How does an antibody grip a surface where greasy side chains lie among charges of both signs? That is the problem posed by this site on a type II toxin-antitoxin system RelE/ParE family toxin from Adlercreutzia. All structures and effects described here come from structure prediction, not from binding experiments.

Target: MKYTLEFYETETGSCPVADFLISLPAKARRKATTYFEVLEEGGPNLREPYTKHLRDGLYELRCQCGQDTMRFIFFYFENRIIAATNGFREKTRKTPARELRLADERRKDYVRRYSNEA

Starting antibody Fv: VH: QVQLQQSGPRLVRPSQTLSLTCAISGDSVSNSKAAWSWIRQSPSRGLEWLGRTYLRPRWSNDYAVSVKSRITVNPDTSRNQFTLQLNSVTPEDTALYYCARSPIKAFGNYPEFDYWGQGTLVTVSS VL: QSALTQPASVSGSPGQSITISCTGTSSDDPYMNFVSWYQQHPDKAPKVLLYEATERPSGVSSRFSGSKSGNTASLTISGLQAEDQADYHCSSFKSPKIVVFGGGTKLTVL

This is the structural model for those sequences.
């Protein structure tokens, strides 16, 4: 099955992952983009060192470019969508609790609005 | 070798709907890694992006604020083409209209129009 | 609302280098990393020369190069040739879903 990558958008059209990517230096942004393309192509078959399971179906895409340590939280939806919710810088191994809570909230909002649009 | 071939009427009267078609060869309108745009050009306004359609994962549209209330861009998967409809035209809509393809990459629809149609000069006049 | 600002015209002699600027507002700084540049000869569709501010598609001469500093992207044409006489346009994001173009620059080769 082929997966399609999608970035979570708020009801007003803001796109947090896109905003984070735009803020990065060009080299870091291109490397993160390449990692997302690899994720889209590999889907659930992609594993360490690219992705890590966090909890409850949330995963983390890990990308480093020089001093830029970038992480992206995502989830799989309906066996065909990869939905990315957060992008952030984090040098430690542990994903900040705030980012996990935000990812959970965004997943719930995504699923609710996706169902209403069906 | 992607090619975009435009067709449609070249004269439209004020208040009517401008309709143009862009036929695609060498790619699919359903390609989930591409977006399909309409762009127009006039001496007074230069190049102006109007809107686009793309499949990711559902058919979606993005429209420029200036035309959002009047524009529709539709795919036609059976004919491998996409169309522009611009309602309630005025002489200010007189322009050279282009269709164009752009890539969809990690965070969305990049402003990198790599293939263009030949252009259709549309005149809005009574 | 915020447009990309380009000079209306620039000129140069064969063999020289010239630079065309594309300037957004201060809030456009991050979007300027996504600028694309197009060359347009009379009666022809635009042709992409550069994308993502600095990247050159295959088949485009290395005489064309791009850079970005703050809210300004620049196209540099080195070794100017007569066939470089054309209009040049830039484009970028206004927001993640909205694309804008600059006003265009007419390059005259003297």

Numbering is sequential along each chain. Binder residues carry the prefix VH or VL, and the others belong to the target. Each mutant is built on and compared with the working design, the best so far.

Problem: VL P30, in CDR-L1, rests against I22 on a target helix. What does VL P30Y do?

Solution: Computed binding goes down. The mutant cannot be placed reliably on the target, so its contacts are unknown. Tyrosine may be too bulky for this spot.

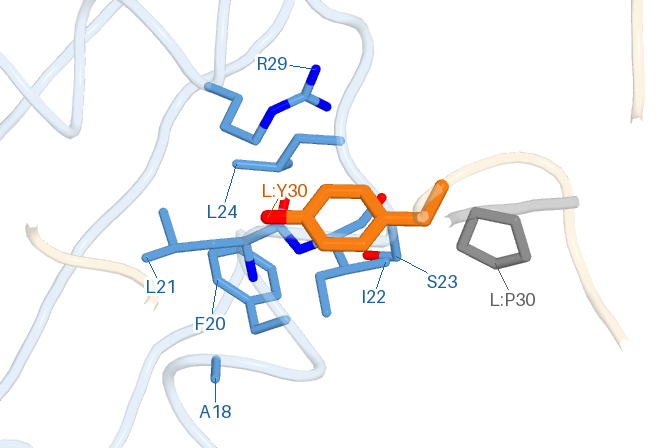
VL P30Y is laid onto the earlier pose near I22 and S23, with the old side chain gray, the new one orange and target residues blue. The close-ups each come from a single predicted structure, whose polar contacts are dashed; the discussion ignores those that don't recur across predictions.

Problem: How do VH R56Y in CDR-H2 and VH F107Y in CDR-H3 fare together?

Solution: The pair ranks lower. Originally, VH R56 hydrogen-bonds to the L5 backbone and pairs with E40, while VH F107 lies against the nonpolar A18, L21 and I22. The mutant yields no trustworthy pose, and neither substitution can be blamed alone.

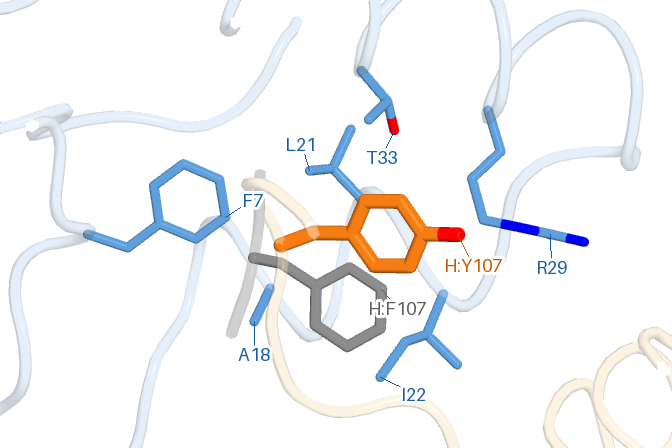
VH F107Y is shown with A18, L21 and I22.

Problem: VH A106, in CDR-H3, touches T33 and F36. What happens with VH A106D?

Solution: It is computed to be favorable and joins the working design. Aspartate keeps T33, leaves F36 and forms a salt bridge with R29, a charge pairing that plausibly explains the gain. The pose also shifts: VL Y31 gains a hydrogen bond to D19, while VH R56 loses its bridge to E40.

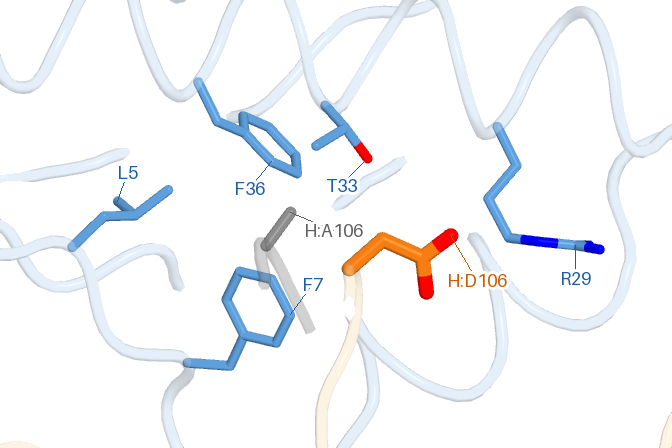
VH A106D appears beside R29, T33 and F36.

Problem: What follows from combining VH P57V in CDR-H2 with VL P96H in CDR-L3?

Solution: Computed binding goes up, and both are carried forward. Valine keeps proline's contacts with T4 and E6 and adds I81, a nonpolar strand residue suited to its branched side chain. Histidine retains C15 and A18 but releases D19 and I22. The credit cannot be divided between them.

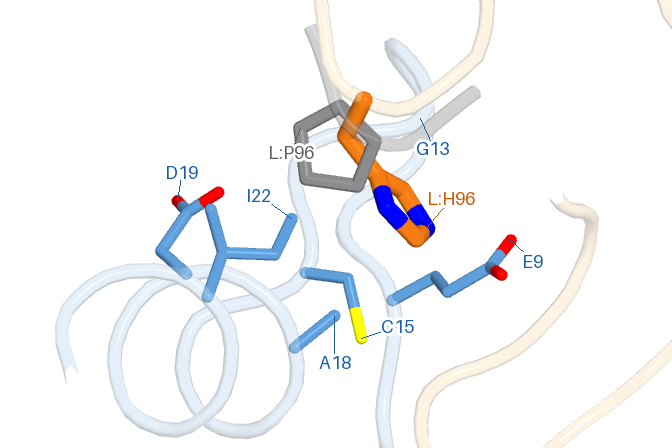
VL P96H is shown with C15, A18, D19 and I22.

Problem: What is the effect of VH R56Y together with VL F34W in CDR-L1?

Solution: The ranking hardly moves, and neither is kept. Tyrosine touches T4 and hydrogen-bonds to the backbone of L5, which arginine now only grazes. Tryptophan keeps R29, adds A26 and trades packing against I22 for a backbone hydrogen bond. Loss of the bridge between VH D106 and R29 may offset these gains.

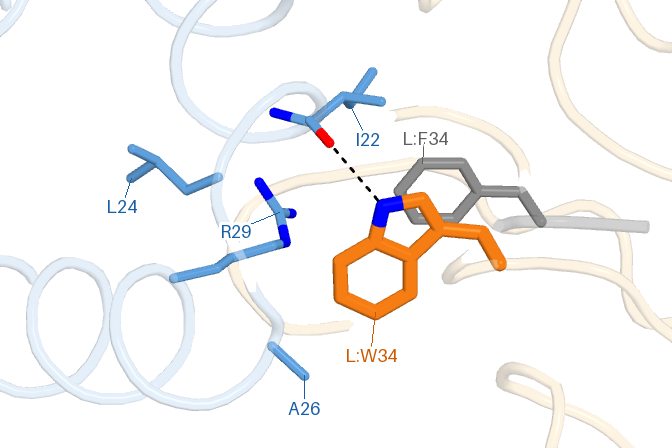
VL F34W appears with I22, A26 and R29.

Problem: How does a polar amide fare at the target's strands, in VH V57Q?

Solution: The calculation disfavors it. Glutamine still meets T4 and I81 but loses E6. Stripping water from the amide may be costly, though the contacts alone offer little explanation.

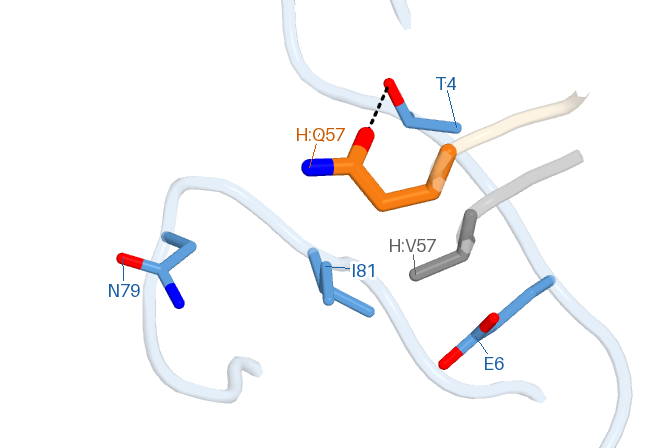
VH V57Q is shown with T4, E6 and I81.

Problem: What comes of VH F107M combined with VL Y31D in CDR-L1?

Solution: This mutant is computed to be unfavorable. Methionine lies against F7, F36 and E37, away from phenylalanine's patch around I22, and aspartate gives up tyrosine's contact with I22. VH D106 also loses its bridge to R29. Either substitution could be responsible.

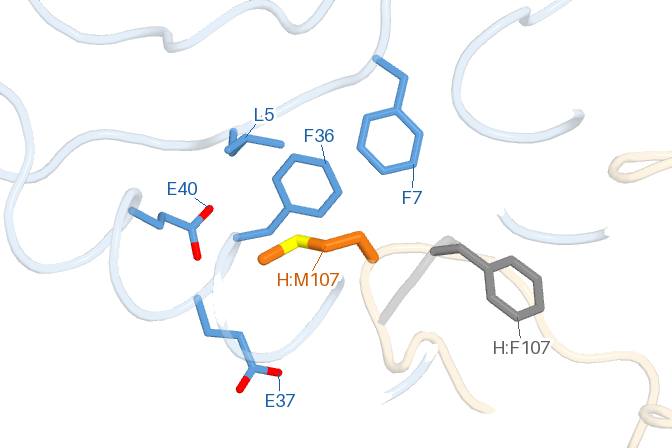
VH F107M is shown near F7, F36 and E37, with the old binder laid onto the new pose.

Problem: VL D29A removes a negative charge from CDR-L1. What results?

Solution: Computed binding stays level, so the aspartate remains. Neither side chain makes lasting contact with the target, which probably explains the indifference.

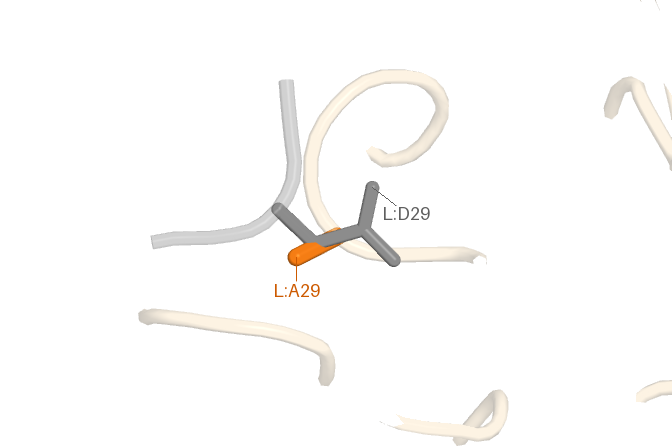
VL D29A is shown with no target residue near enough to draw.

Problem: What happens when VH V57A shortens the side chain facing the strands?

Solution: It is predicted to be harmless, but is not adopted. Alanine still reaches T4, E6 and I81, and its backbone hydrogen-bonds to R80. Valine's extra bulk appears dispensable.

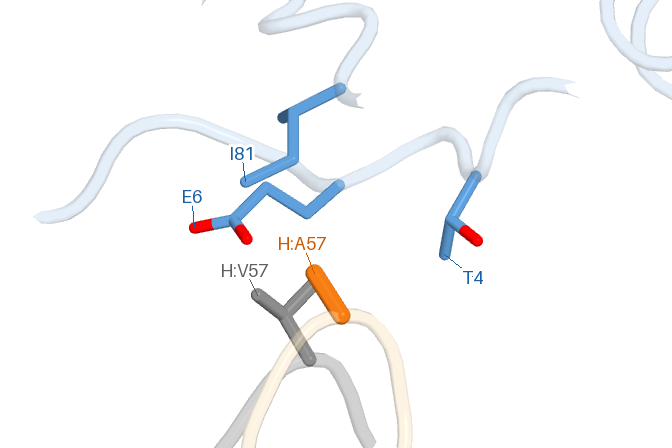
VH V57A appears beside T4, E6 and I81.

Problem: Where does a mutant with both VH V57Y and VL F34L rank?

Solution: It ranks lower. Tyrosine keeps T4 but loses E6 and I81, while leucine keeps I22 but loses R29. Nearby, VH R58 loses a salt bridge to E6. A rigid ring may fit the strands poorly, but its effect is not isolated.

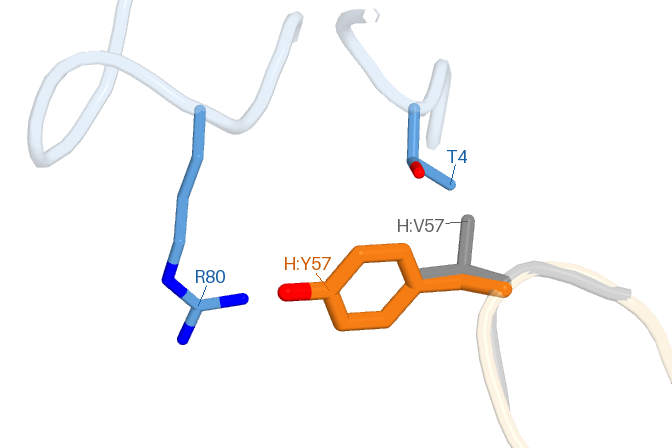
VH V57Y is shown near T4 and R80, with the old binder laid onto the new pose.

Problem: One position further along CDR-H2, what does VH R58S do?

Solution: Computed binding goes down sharply. Arginine bridges to both E6 and E117 and lies against Y114, whereas serine holds no stable contact. The likely cost in this design is removing a positive charge from an acidic patch with nothing to make up for it.

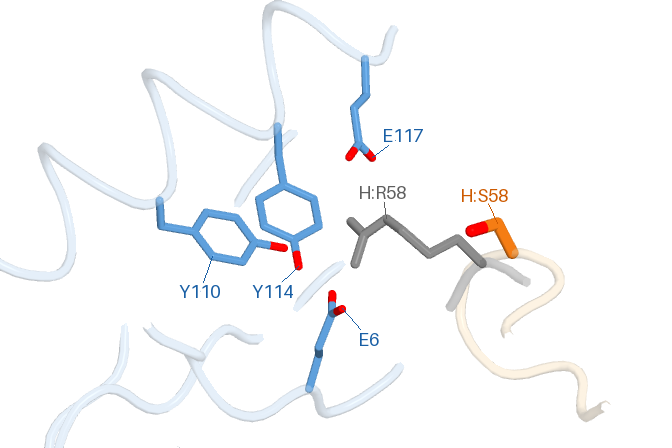
VH R58S is shown with E6, Y114 and E117.

Problem: VH Y110G removes an aromatic ring from CDR-H3. How does the calculation respond?

Solution: The mutant ranks about the same and is set aside. Tyrosine only brushes R29 and glycine makes no steady contact, so there seems little to lose.

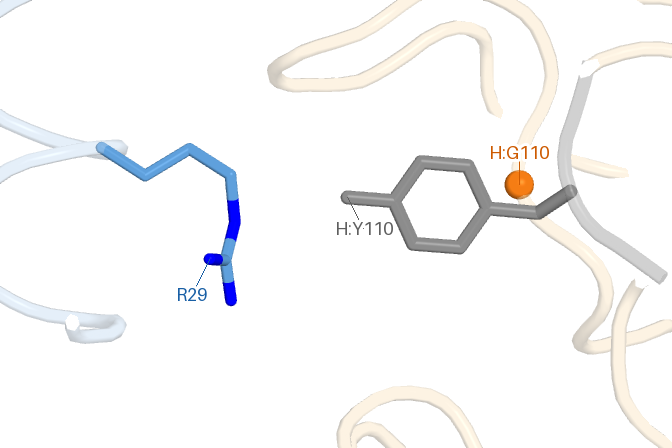
VH Y110G appears with target R29.

Problem: VH G108L adds a side chain to the same loop. What is the outcome?

Solution: It is strongly favored by the calculation and enters the working design. Glycine has no steady partner, but leucine settles against A18. VH F107 moves off A18, L21 and I22 toward L5, F7 and F36, VH D106 gains a hydrogen bond to T33, and VH R56 regains E40. The benefit probably combines new nonpolar burial with this rearrangement.

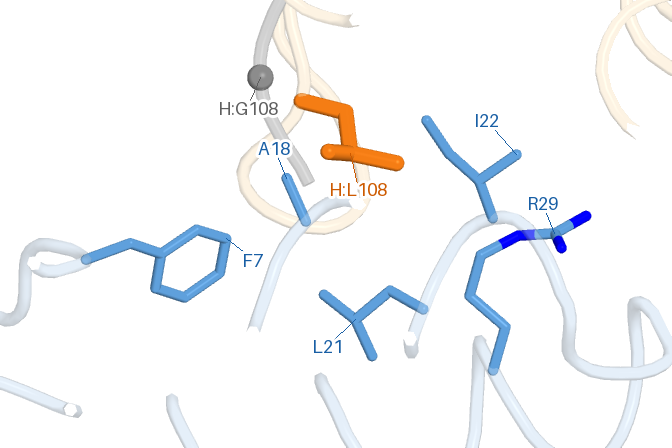
VH G108L is shown among F7, A18, L21 and I22.

Problem: Back in CDR-L1, what does VL P30V bring?

Solution: It is computed to be neutral, and proline stays. Valine rests against I22 and S23, where proline now just skims I22. Extra contact evidently need not raise predicted affinity.

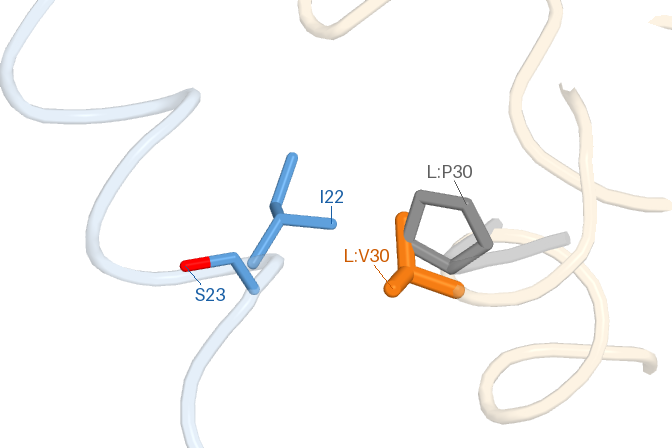
VL P30V appears beside I22 and S23.

Problem: How does an imidazole ring compare with leucine, in VH L108H?

Solution: The substitution is predicted to be harmful. Histidine loses the packing against A18 and scarcely reaches F7, while VH D106 loses its bridges to R29 and R30. A polar ring seems a poor match for this hydrophobic patch and may unsettle the loop.

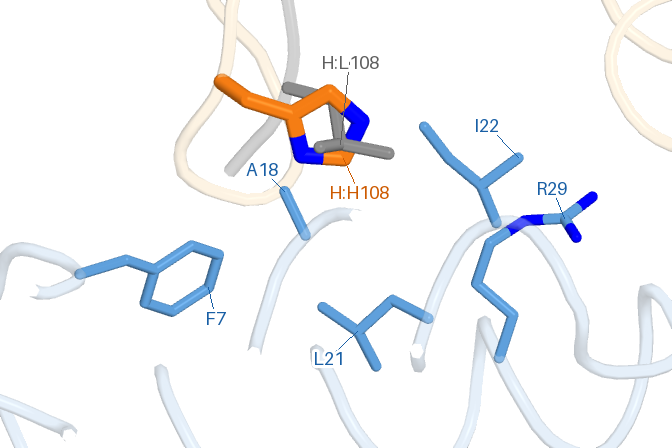
VH L108H is shown with F7, A18 and R29.

Problem: What happens when VH V57R and VH R58H are made together?

Solution: Computed binding is about unchanged, and the pair is not kept. The new arginine touches only I81, and histidine loses the old arginine's contacts with E6, Y114 and E117. The contacts do not explain why this is tolerated when serine is not. The neighboring positive charge may compensate, or VH L108 may make the interface more forgiving.

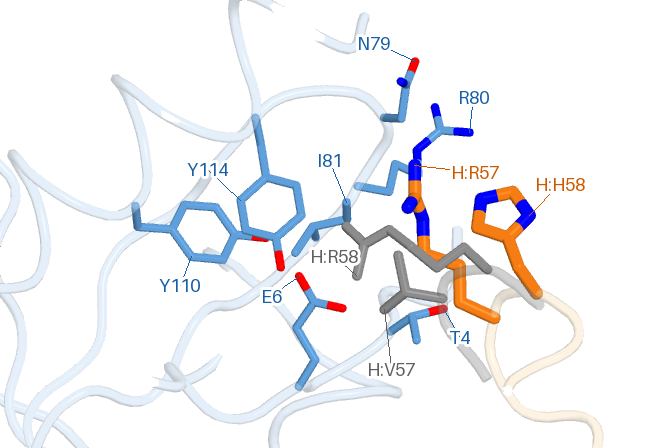
VH V57R and VH R58H appear with E6, I81 and Y114.

Problem: What does VH V57R do alone?

Solution: It ranks level with the working design, which keeps valine. Arginine retains T4 and I81 and forms a salt bridge with E6, but VH R56 loses its bridge to E40, perhaps an even trade.

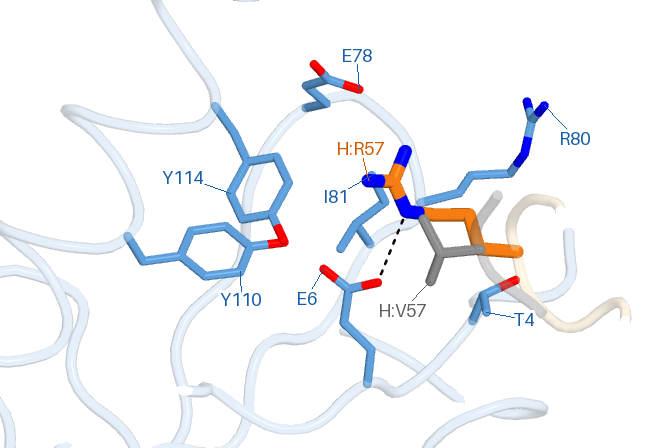
VH V57R is shown with T4, E6 and I81.

The best design overall carries VH P57V, VH A106D, VH G108L and VL P96H. It ranks far higher than the start, and its interface is predicted with confidence.

Final design: VH: QVQLQQSGPRLVRPSQTLSLTCAISGDSVSNSKAAWSWIRQSPSRGLEWLGRTYLRVRWSNDYAVSVKSRITVNPDTSRNQFTLQLNSVTPEDTALYYCARSPIKDFLNYPEFDYWGQGTLVTVSS VL: QSALTQPASVSGSPGQSITISCTGTSSDDPYMNFVSWYQQHPDKAPKVLLYEATERPSGVSSRFSGSKSGNTASLTISGLQAEDQADYHCSSFKSHKIVVFGGGTKLTVL

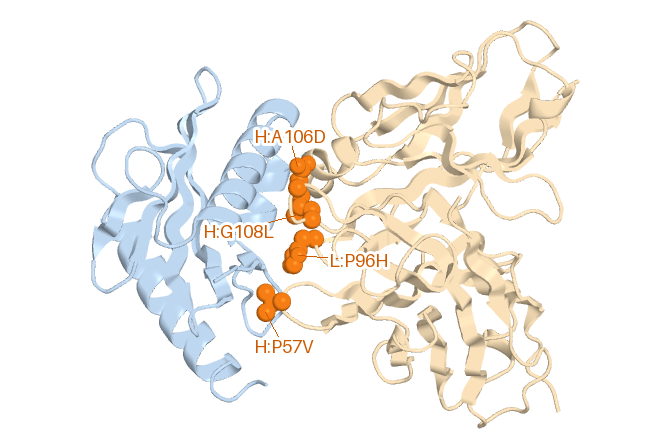
The whole final complex shows the target in pale blue, the binder in pale orange and the side chains that differ from the start as orange spheres.

The predictions favor a CDR-H3 that matches both the charged and the greasy parts of the target's helices. The clearest evidence supports an acid at VH 106, facing R29 and R30, and a nonpolar side chain such as leucine at VH 108, against A18. Between them, VH F107 spreads over L5, F7 and F36, although it is never varied alone.

In CDR-H2, the predictions favor positive charge near the target's glutamates, with VH R58 reaching E6 and E117 and VH R56 reaching E40. VH 57 accepts valine, alanine or arginine. The light chain completes the modelled interface, with the aromatic VL Y31, VL F34 and VL F93 around I22, VL H96 against C15 and A18, and VL K97 paired with E9.

The calculations argue against serine at VH 58 above all, and also against histidine at VH 108, glutamine at VH 57 and tyrosine at VL 30.